# Interface mutations in a nanobody designed against a *Nitriliruptor* protein

The target was a pyridoxamine 5'-phosphate oxidase family protein from *Nitriliruptor* sp., or possibly one domain of it. Its site combined strands, helices and loops, presenting aromatic and aliphatic side chains alongside arginines and exposed backbone.

Target sequence: MMHRAARTDHARSRDLASARHLGSAAPRLPSRTPNEAGGMGRLSMTSAELDGFFHEERVLRLATLDDEGWPAVAPVWFVWFDGAFWVWNLERAKRTPRLRAGTRCAFTVDAGVEYVELRGASGRLRATFIAEQDVPHEVRTGFSRKYLHTDEPLQPADHHAWIRFDPLTMASWDFRKQAA

Starting nanobody sequence: EVQLQASGGGLVQAGGSLRLSCAASGRTSNTYAVAWFRQAPGKEREFVTAINWVDGSTSYTDSVKGRFTISRDNAKNTVYLEMNSLKPEDTAVYYCATVTPDGPVNVEEEDEYDYWGQGTQVTVSS

Backbone model:
Amino acid sequence: MMHRAARTDHARSRDLASARHLGSAAPRLPSRTPNEAGGMGRLSMTSAELDGFFHEERVLRLATLDDEGWPAVAPVWFVWFDGAFWVWNLERAKRTPRLRAGTRCAFTVDAGVEYVELRGASGRLRATFIAEQDVPHEVRTGFSRKYLHTDEPLQPADHHAWIRFDPLTMASWDFRKQAA
Amino acid sequence: EVQLQASGGGLVQAGGSLRLSCAASGRTSNTYAVAWFRQAPGKEREFVTAINWVDGSTSYTDSVKGRFTISRDNAKNTVYLEMNSLKPEDTAVYYCATVTPDGPVNVEEEDEYDYWGQGTQVTVSS
Repeated sequence: MMHRAARTDHARSRDLASARHLGSAAPRLPSRTPNEAGGMGRLSMTSAELDGFFHEERVLRLATLDDEGWPAVAPVWFVWFDGAFWVWNLERAKRTPRLRAGTRCAFTVDAGVEYVELRGASGRLRATFIAEQDVPHEVRTGFSRKYLHTDEPLQPADHHAWIRFDPLTMASWDFRKQAA
Repeated sequence: EVQLQASGGGLVQAGGSLRLSCAASGRTSNTYAVAWFRQAPGKEREFVTAINWVDGSTSYTDSVKGRFTISRDNAKNTVYLEMNSLKPEDTAVYYCATVTPDGPVNVEEEDEYDYWGQGTQVTVSS
């Protein structure tokens, strides 16, 4: 089946092609990510603040592209470790075969209700499926503590596959830094 | 792999009570929630109640609120369904199920659950 929608996205690909530093190498150092959104300047989070933020926050909104080029967005749980988001992904999720095929994906994690408390991060991701034997112990115990409230390491499950999401870009903001 | 064993069904008169058990074995440490579903003859399987294994919160379908109570015994890896004031409409095969999700989950949706026990028959005579 042939879709014409793919031809209309060509101009946006050129904009991405002009972006410096995308994607050819191994993931960048975990302590720092590029500020793609042009930054909030003094309102951006430091690496240490991002580590704390991603440890505290519980839901990552993952965006992927479906077969027709529509964005699909779903909430997922994650562990932040080694500069990456580790997701214990359900095999049956519609996104799973698309992620295995290398479809573009992006994320946001955010918190706060009132404007002066708003904080978050967003960016583009690279997905890598990780074999069970290669999943760090810290990721398994981190998931169990964060979401299952137990110290027992998360055991392998037939219906899950581990995905490591490496940020290719990241912008962040913490409006609490606007100090009164 | 989680294995679930549902038990405690039987025949009871309307207004009576039963207690169902769902015993879990195997890889139970990954459990996030346990639910009971039921299927009456000729009908689709429907949500009855769930308990979140992590925080103990519960939810109930409207038709059983105030009559059914779900609870857990972590030491025995067992979930109980106390059914009181039973009605003929409660006649069904009752199934327990558990979920190990990758994110926020609607615990009332049957499609969220990956591990299912064998059913136990509850029959309420008028």

The nanobody's CDR3 met target Trp77, Trp88, Arg92 and Arg95, while CDR1 reached the target loop around Gln155 and CDR2 lay against target Leu148 and His149. Numbering is sequential along each chain and follows no antibody scheme. All structures and changes in binding were computed predictions, not observations. Each candidate carried mutations in the nanobody and was compared with its parent, the best design up to that point.

## S29Q, D102F and Y115L

S29Q, D102F and Y115L produced a large predicted loss. In the parent, binder Asp102 formed a salt bridge with target Arg95 and hydrogen bonds to the target backbone at Trp77 and Leu90. Phenylalanine cannot supply a carboxylate's interactions, a plausible cause, although the candidate had no reliable pose to inspect.

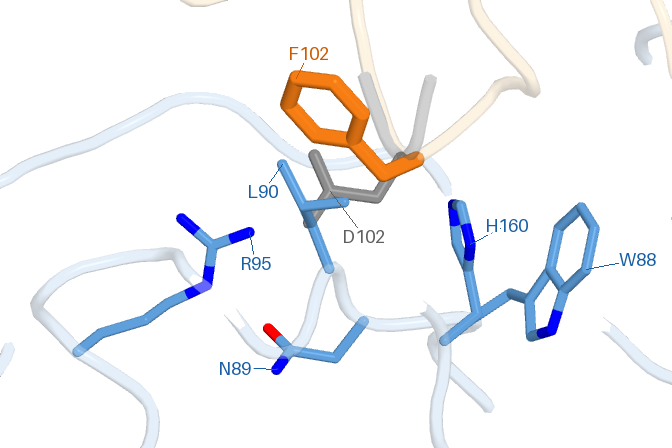
D102F is shown with target Leu90 and Arg95, with the old side chain gray, the new one orange and target residues blue. Throughout, dashed lines are the polar contacts of just the one model drawn; a bond that most other predictions lack is treated as absent in the text.

## R27H, Y32W and P101S

With R27H, Y32W and P101S, the candidate came out far behind in the prediction and could not be placed with confidence. Binder Tyr32 and Pro101 had both rested against target Trp77, and binder Arg27 had hydrogen-bonded to the backbone of target Pro156. A larger ring, a more flexible CDR3 or histidine's shorter reach could each have disturbed this arrangement.

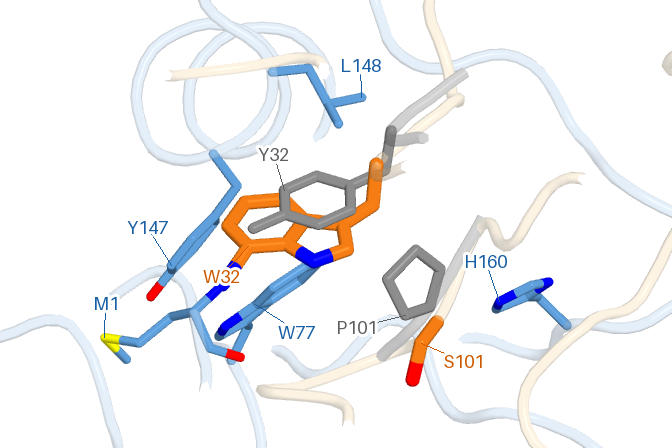
Y32W and P101S are shown with target Trp77, Tyr147 and Leu148.

## Y32S, D102E and E112D

The candidate carrying Y32S, D102E and E112D was predicted to bind far worse, in no well-defined orientation. Serine removed the ring that had covered target Trp77 and Leu148. Both acidic substitutions preserved charge but changed reach, which may have mattered less for binder Glu112, since it had engaged target Arg92 through its backbone.

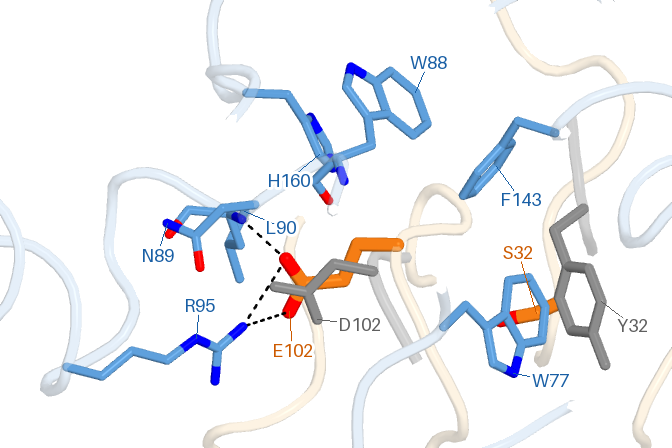
D102E and Y32S are shown with target Trp77, Leu90 and Arg95.

## Y32R, P101M and Y115F

Under Y32R, P101M and Y115F, the modelled interface deteriorated sharply, leaving no dependable contacts. Arginine introduced a charge where binder Tyr32 had met nonpolar target Trp77 and Leu148, and methionine lacked proline's rigidity. Either seemed more disruptive than Y115F, which retained a ring at the position facing target His159.

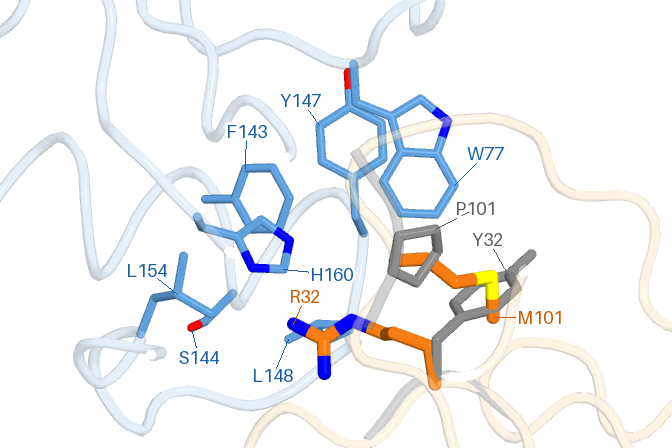
Y32R and P101M are laid onto the parent's pose, with target Trp77, Phe143 and Leu148.

## S29N, D102L and G103E

S29N, D102L and G103E brought a large predicted loss and an uncertain pose. Leucine could not pair with target Arg95 as aspartate had. Binder Gly103 had only grazed target Pro75, Val76 and Trp77, but its position may have left little room for a side chain.

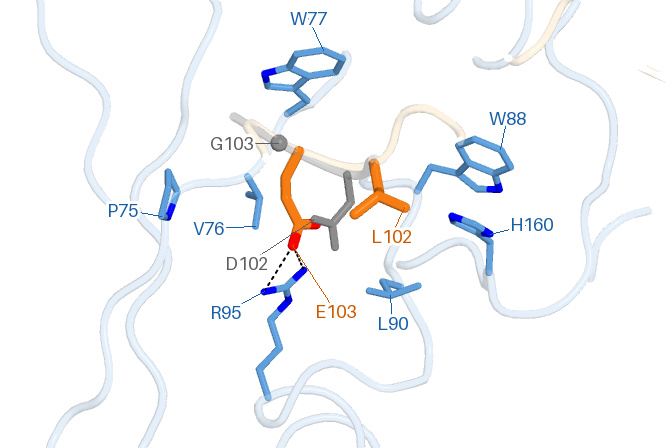
D102L and G103E appear with target Pro75, Trp77 and Arg95.

## R27W, G103Y and P104V

Combining R27W, G103Y and P104V put the candidate far behind in the prediction, without a credible docking arrangement. Binder Pro104 had nestled against target Val59, Pro75 and Trp77. Glycine and proline have distinctive backbone preferences, so replacing both may have reshaped CDR3.

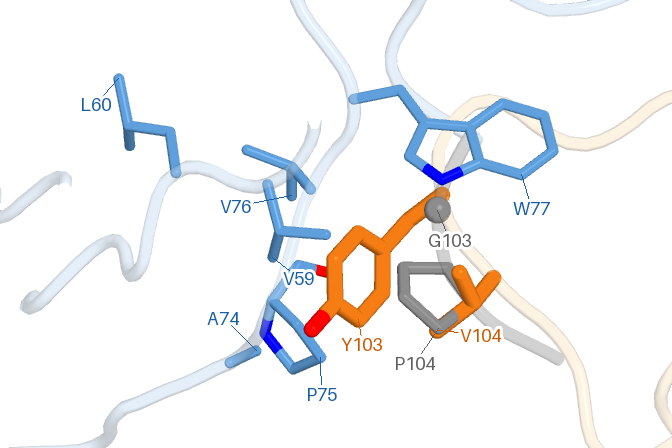
G103Y and P104V are laid onto the parent's pose, with target Val59, Pro75 and Trp77.

## D102L, D111S and Y115F

D102L, D111S and Y115F gave a nanobody predicted to bind much worse. Its placement was unresolved, but it lacked two of the parent's acids: Asp102, the partner of target Arg95, and Asp111, which had brushed target Arg92. A poorer charge match was a reasonable inference.

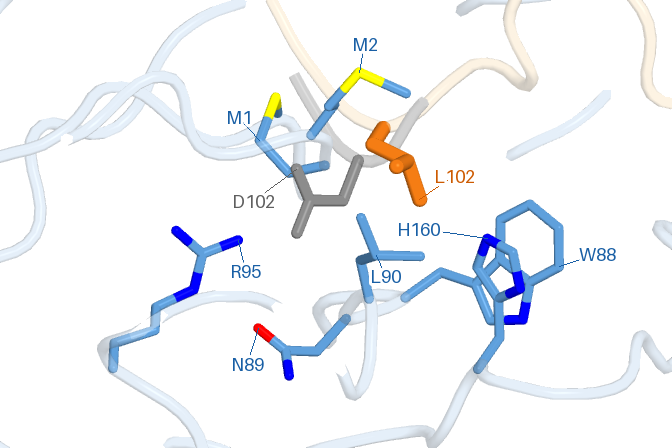
D102L appears with target Asn89, Leu90 and Arg95.

## P101L and D102T

The modelled interface deteriorated greatly with P101L and D102T, and no trustworthy pose emerged. Both parental residues had engaged target Trp77. Threonine remained polar but could not form the salt bridge to target Arg95, while leucine may have loosened the loop.

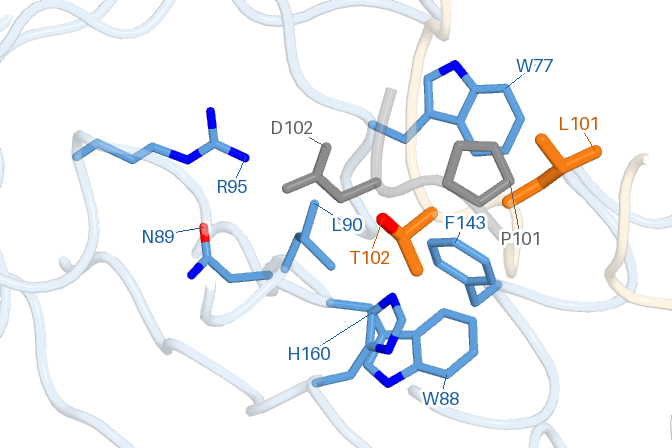
D102T and P101L appear with target Trp77, Leu90 and Arg95.

## V54Y and P104I

V54Y and P104I led to a large predicted loss. Binder Val54 had lain against target Leu148 and His149, and binder Pro104 against the patch around target Pro75. The larger replacements may have crowded these surfaces, although the complex was too uncertain to confirm it.

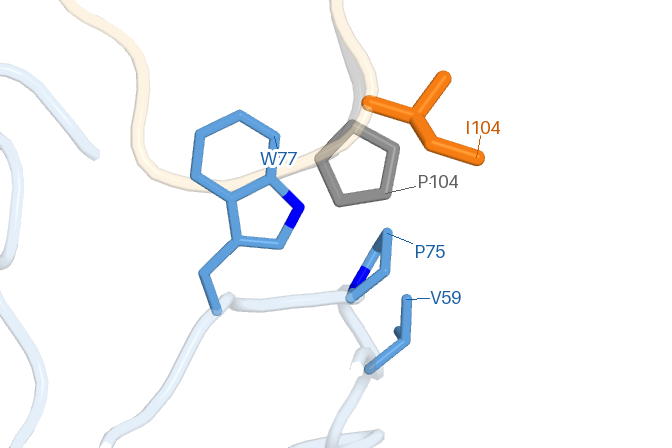
P104I is laid onto the parent's pose, with target Val59, Pro75 and Trp77.

## V54Y, P101I and G103W

The V54Y, P101I and G103W candidate fell far behind in the prediction and had no settled position. All three mutations added bulk, two of them beside target Trp77. Extra hydrophobic surface apparently did not compensate for altering the compact parental shape.

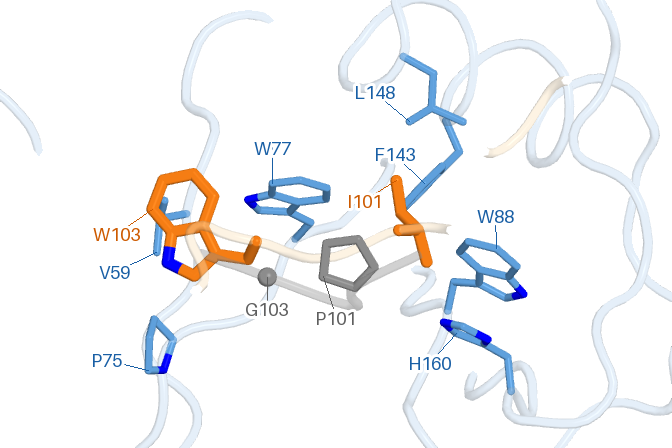
P101I and G103W are laid onto the parent's pose, with target Pro75, Trp77 and Trp88.

## S29F and N30D

With S29F and N30D, binding was predicted to be far worse, and the geometry was unreliable. Binder Asn30 had touched target Trp88 and Leu154 and hydrogen-bonded to the backbone of target Gln155. Aspartate lacks the amide's hydrogen-bond donor and may have been repelled by target Glu152, while phenylalanine may have been too large to replace the peripheral binder Ser29.

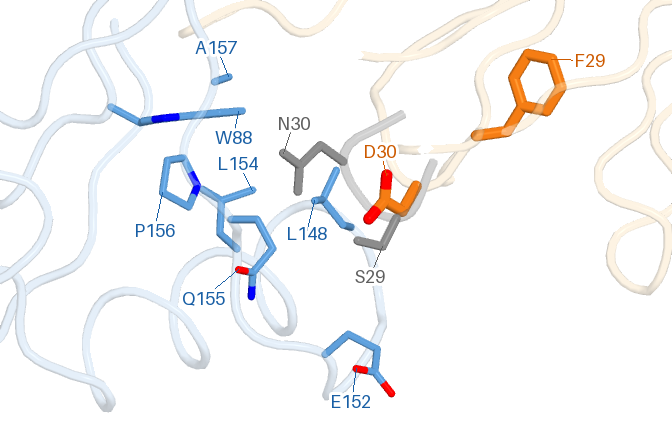
N30D and S29F are shown with target Trp88, Glu152, Leu154 and Gln155.

## N30W, V105I and D111E

With N30W, V105I and D111E, the candidate came out ahead in the prediction and became the parent. Binder Trp30 gave up target Trp88 but spread across target Leu148, Pro153, Leu154 and Gln155, and the hydrogen bond to the target backbone moved from Gln155 to Glu152. Binder Ser29 also gained a hydrogen bond to target Glu152, and binder Thr100 reached target Leu148.

Binder position 105 made no persistent contact before or after, and position 111 still only skimmed target Arg92. Tryptophan's broad surface was therefore the most visible explanation, although its effect was not isolated.

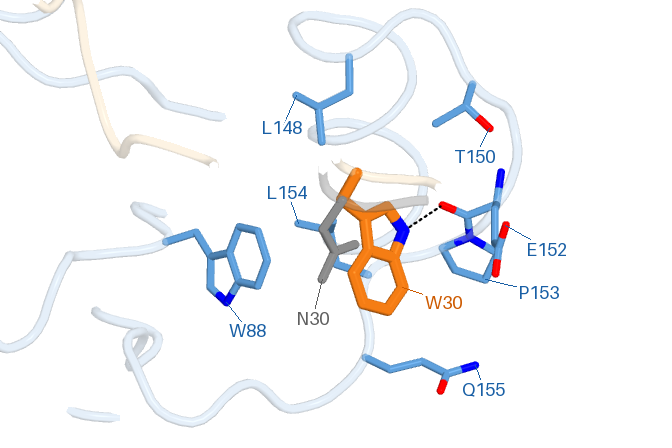
N30W is shown with target Leu148, Glu152, Pro153, Leu154 and Gln155.

## Y32M, G103V and D114Y

Y32M, G103V and D114Y caused a large predicted loss against the new parent, with no convincing pose. Binder Asp114 had formed a salt bridge with target Arg92, which tyrosine could not reproduce. Losing the binder's aromatic ring and glycine near target Trp77 may also have contributed.

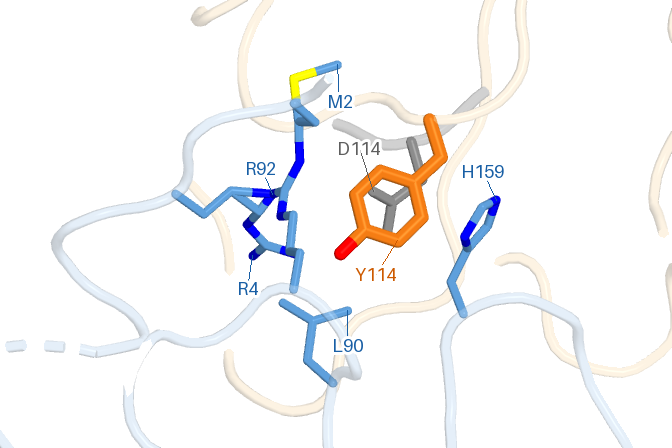
D114Y appears with target Arg92 and His159.

## R27T, Y32I and D102G

After R27T, Y32I and D102G, the modelled interface deteriorated severely and could not be defined. The candidate lacked the arginine that had reached the backbone of target Pro156, the ring against target Trp77 and the carboxylate facing target Arg95. Any of these could have mattered.

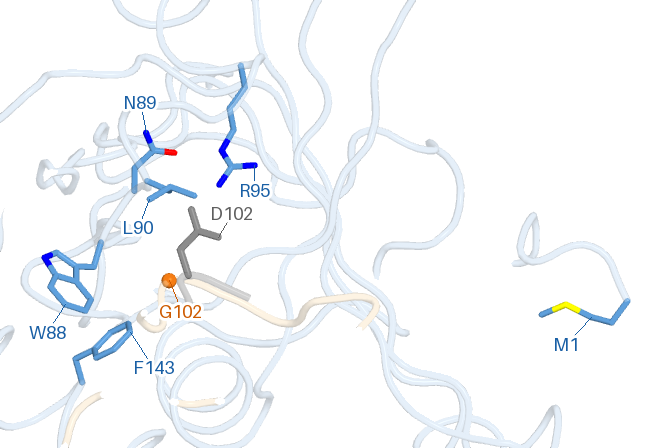
D102G appears with target Asn89, Leu90 and Arg95.

## W30N, T31R and T100E

W30N, T31R and T100E yielded a predicted gain and were carried forward. The pose shifted, and the restored binder Asn30 regained target Trp88 and the hydrogen bond to the backbone of target Gln155. Binder Arg31 lightly touched target Leu148, whereas threonine had made no lasting contact. Binder Glu100 retained threonine's packing against target Trp88 and its backbone hydrogen bond to target His160, but left target Leu148.

Elsewhere, binder Glu1 and Arg27 gained packing against target Asp158 and Ala157, respectively, and binder Ser29 lost its hydrogen bond to target Glu152. The gain may have reflected this overall resettling and did not establish asparagine as preferable to tryptophan.

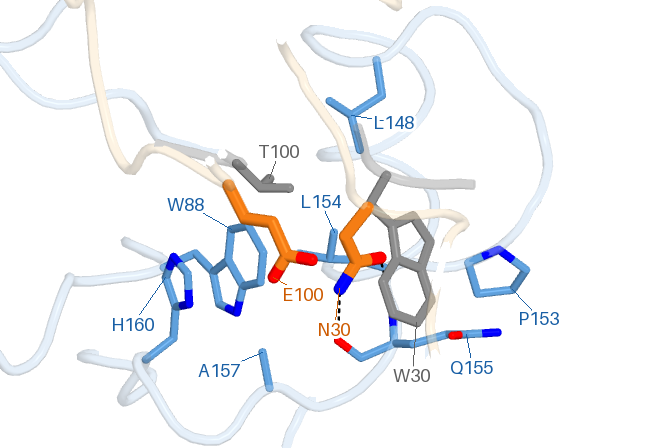
W30N and T100E are shown with target Trp88, Leu148, Gln155 and His160.

## V34T and W53L

The V34T and W53L candidate was predicted to bind better and replaced the parent. Neither position held a stable contact with the target before or after mutation, so the contacts did not explain the result. An indirect effect on CDR1 or CDR2 conformation was possible.

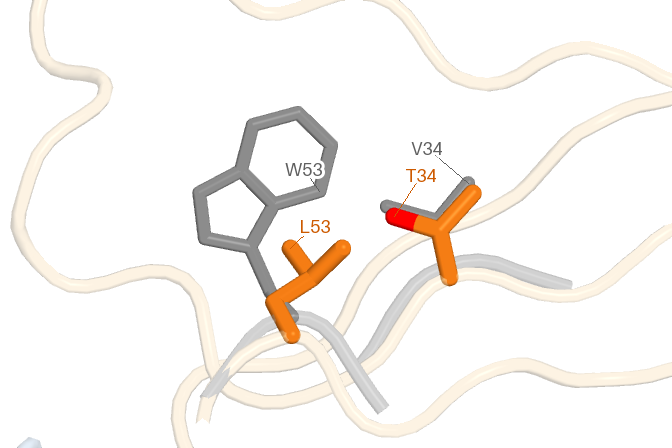
V34T and W53L are shown, with no target residue close enough to be drawn.

## E100T, N106K and E111D

E100T, N106K and E111D left the candidate behind in the prediction, and the parent was retained. Binder Thr100 kept glutamate's contacts with target Trp88 and His160, position 106 still had no regular partner, and position 111 remained marginal to target Arg92. Binder Arg27, however, lost its packing against target Gln155 and Ala157, suggesting an indirect effect that could not be assigned to one mutation.

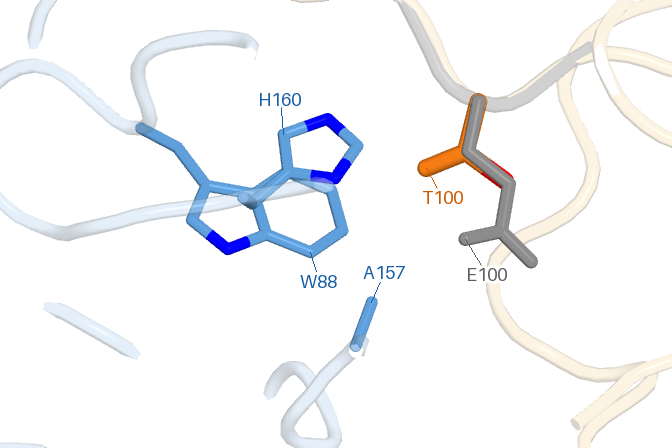
E100T is shown with target Trp88, Ala157 and His160.

## The design carrying T31R, V34T, W53L, T100E, V105I and D111E

The best design overall was the one completed by V34T and W53L. It came out far ahead of the starting nanobody in the prediction, with a confidently modelled interface.

Final sequence: EVQLQASGGGLVQAGGSLRLSCAASGRTSNRYATAWFRQAPGKEREFVTAINLVDGSTSYTDSVKGRFTISRDNAKNTVYLEMNSLKPEDTAVYYCATVEPDGPINVEEEEEYDYWGQGTQVTVSS

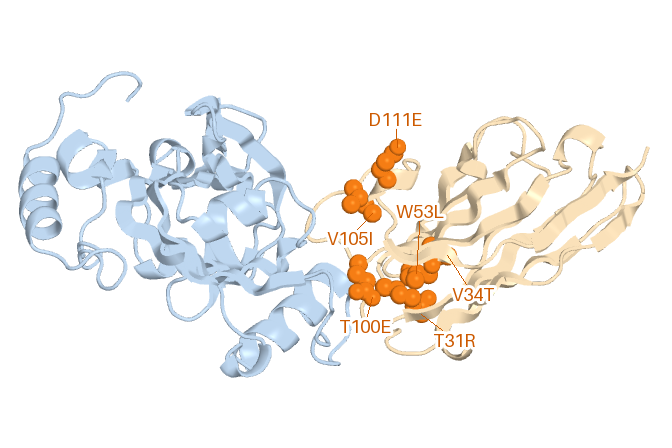
The whole final complex is shown with the target pale blue, the binder pale orange and side chains that differ from the start as orange spheres.

## What the predictions favored

The predictions favored a compact CDR3 with acids facing the target's arginines: binder Asp102 against target Arg95, and binder Asp114 against target Arg92. Binder Pro101, Gly103 and Pro104 fitted around target Trp77, supported by the aromatic binder Tyr32. Binder Val54 offered a small nonpolar group to target Leu148, and binder Tyr115 a ring to target His159. Along the target's Gln155 loop, the preferred binders kept the long Arg27 and, at position 30, a neutral side chain able to pack and donate a hydrogen bond, either asparagine or tryptophan.

The combinations to avoid were those that replaced binder Asp102 or Tyr32, even conservatively, or disturbed Gly103 and the nearby prolines. Because mutations always came in groups, these remained inferences about individual positions. Every predicted gain left that core intact and changed residues around it, several with little or no direct contact with the target.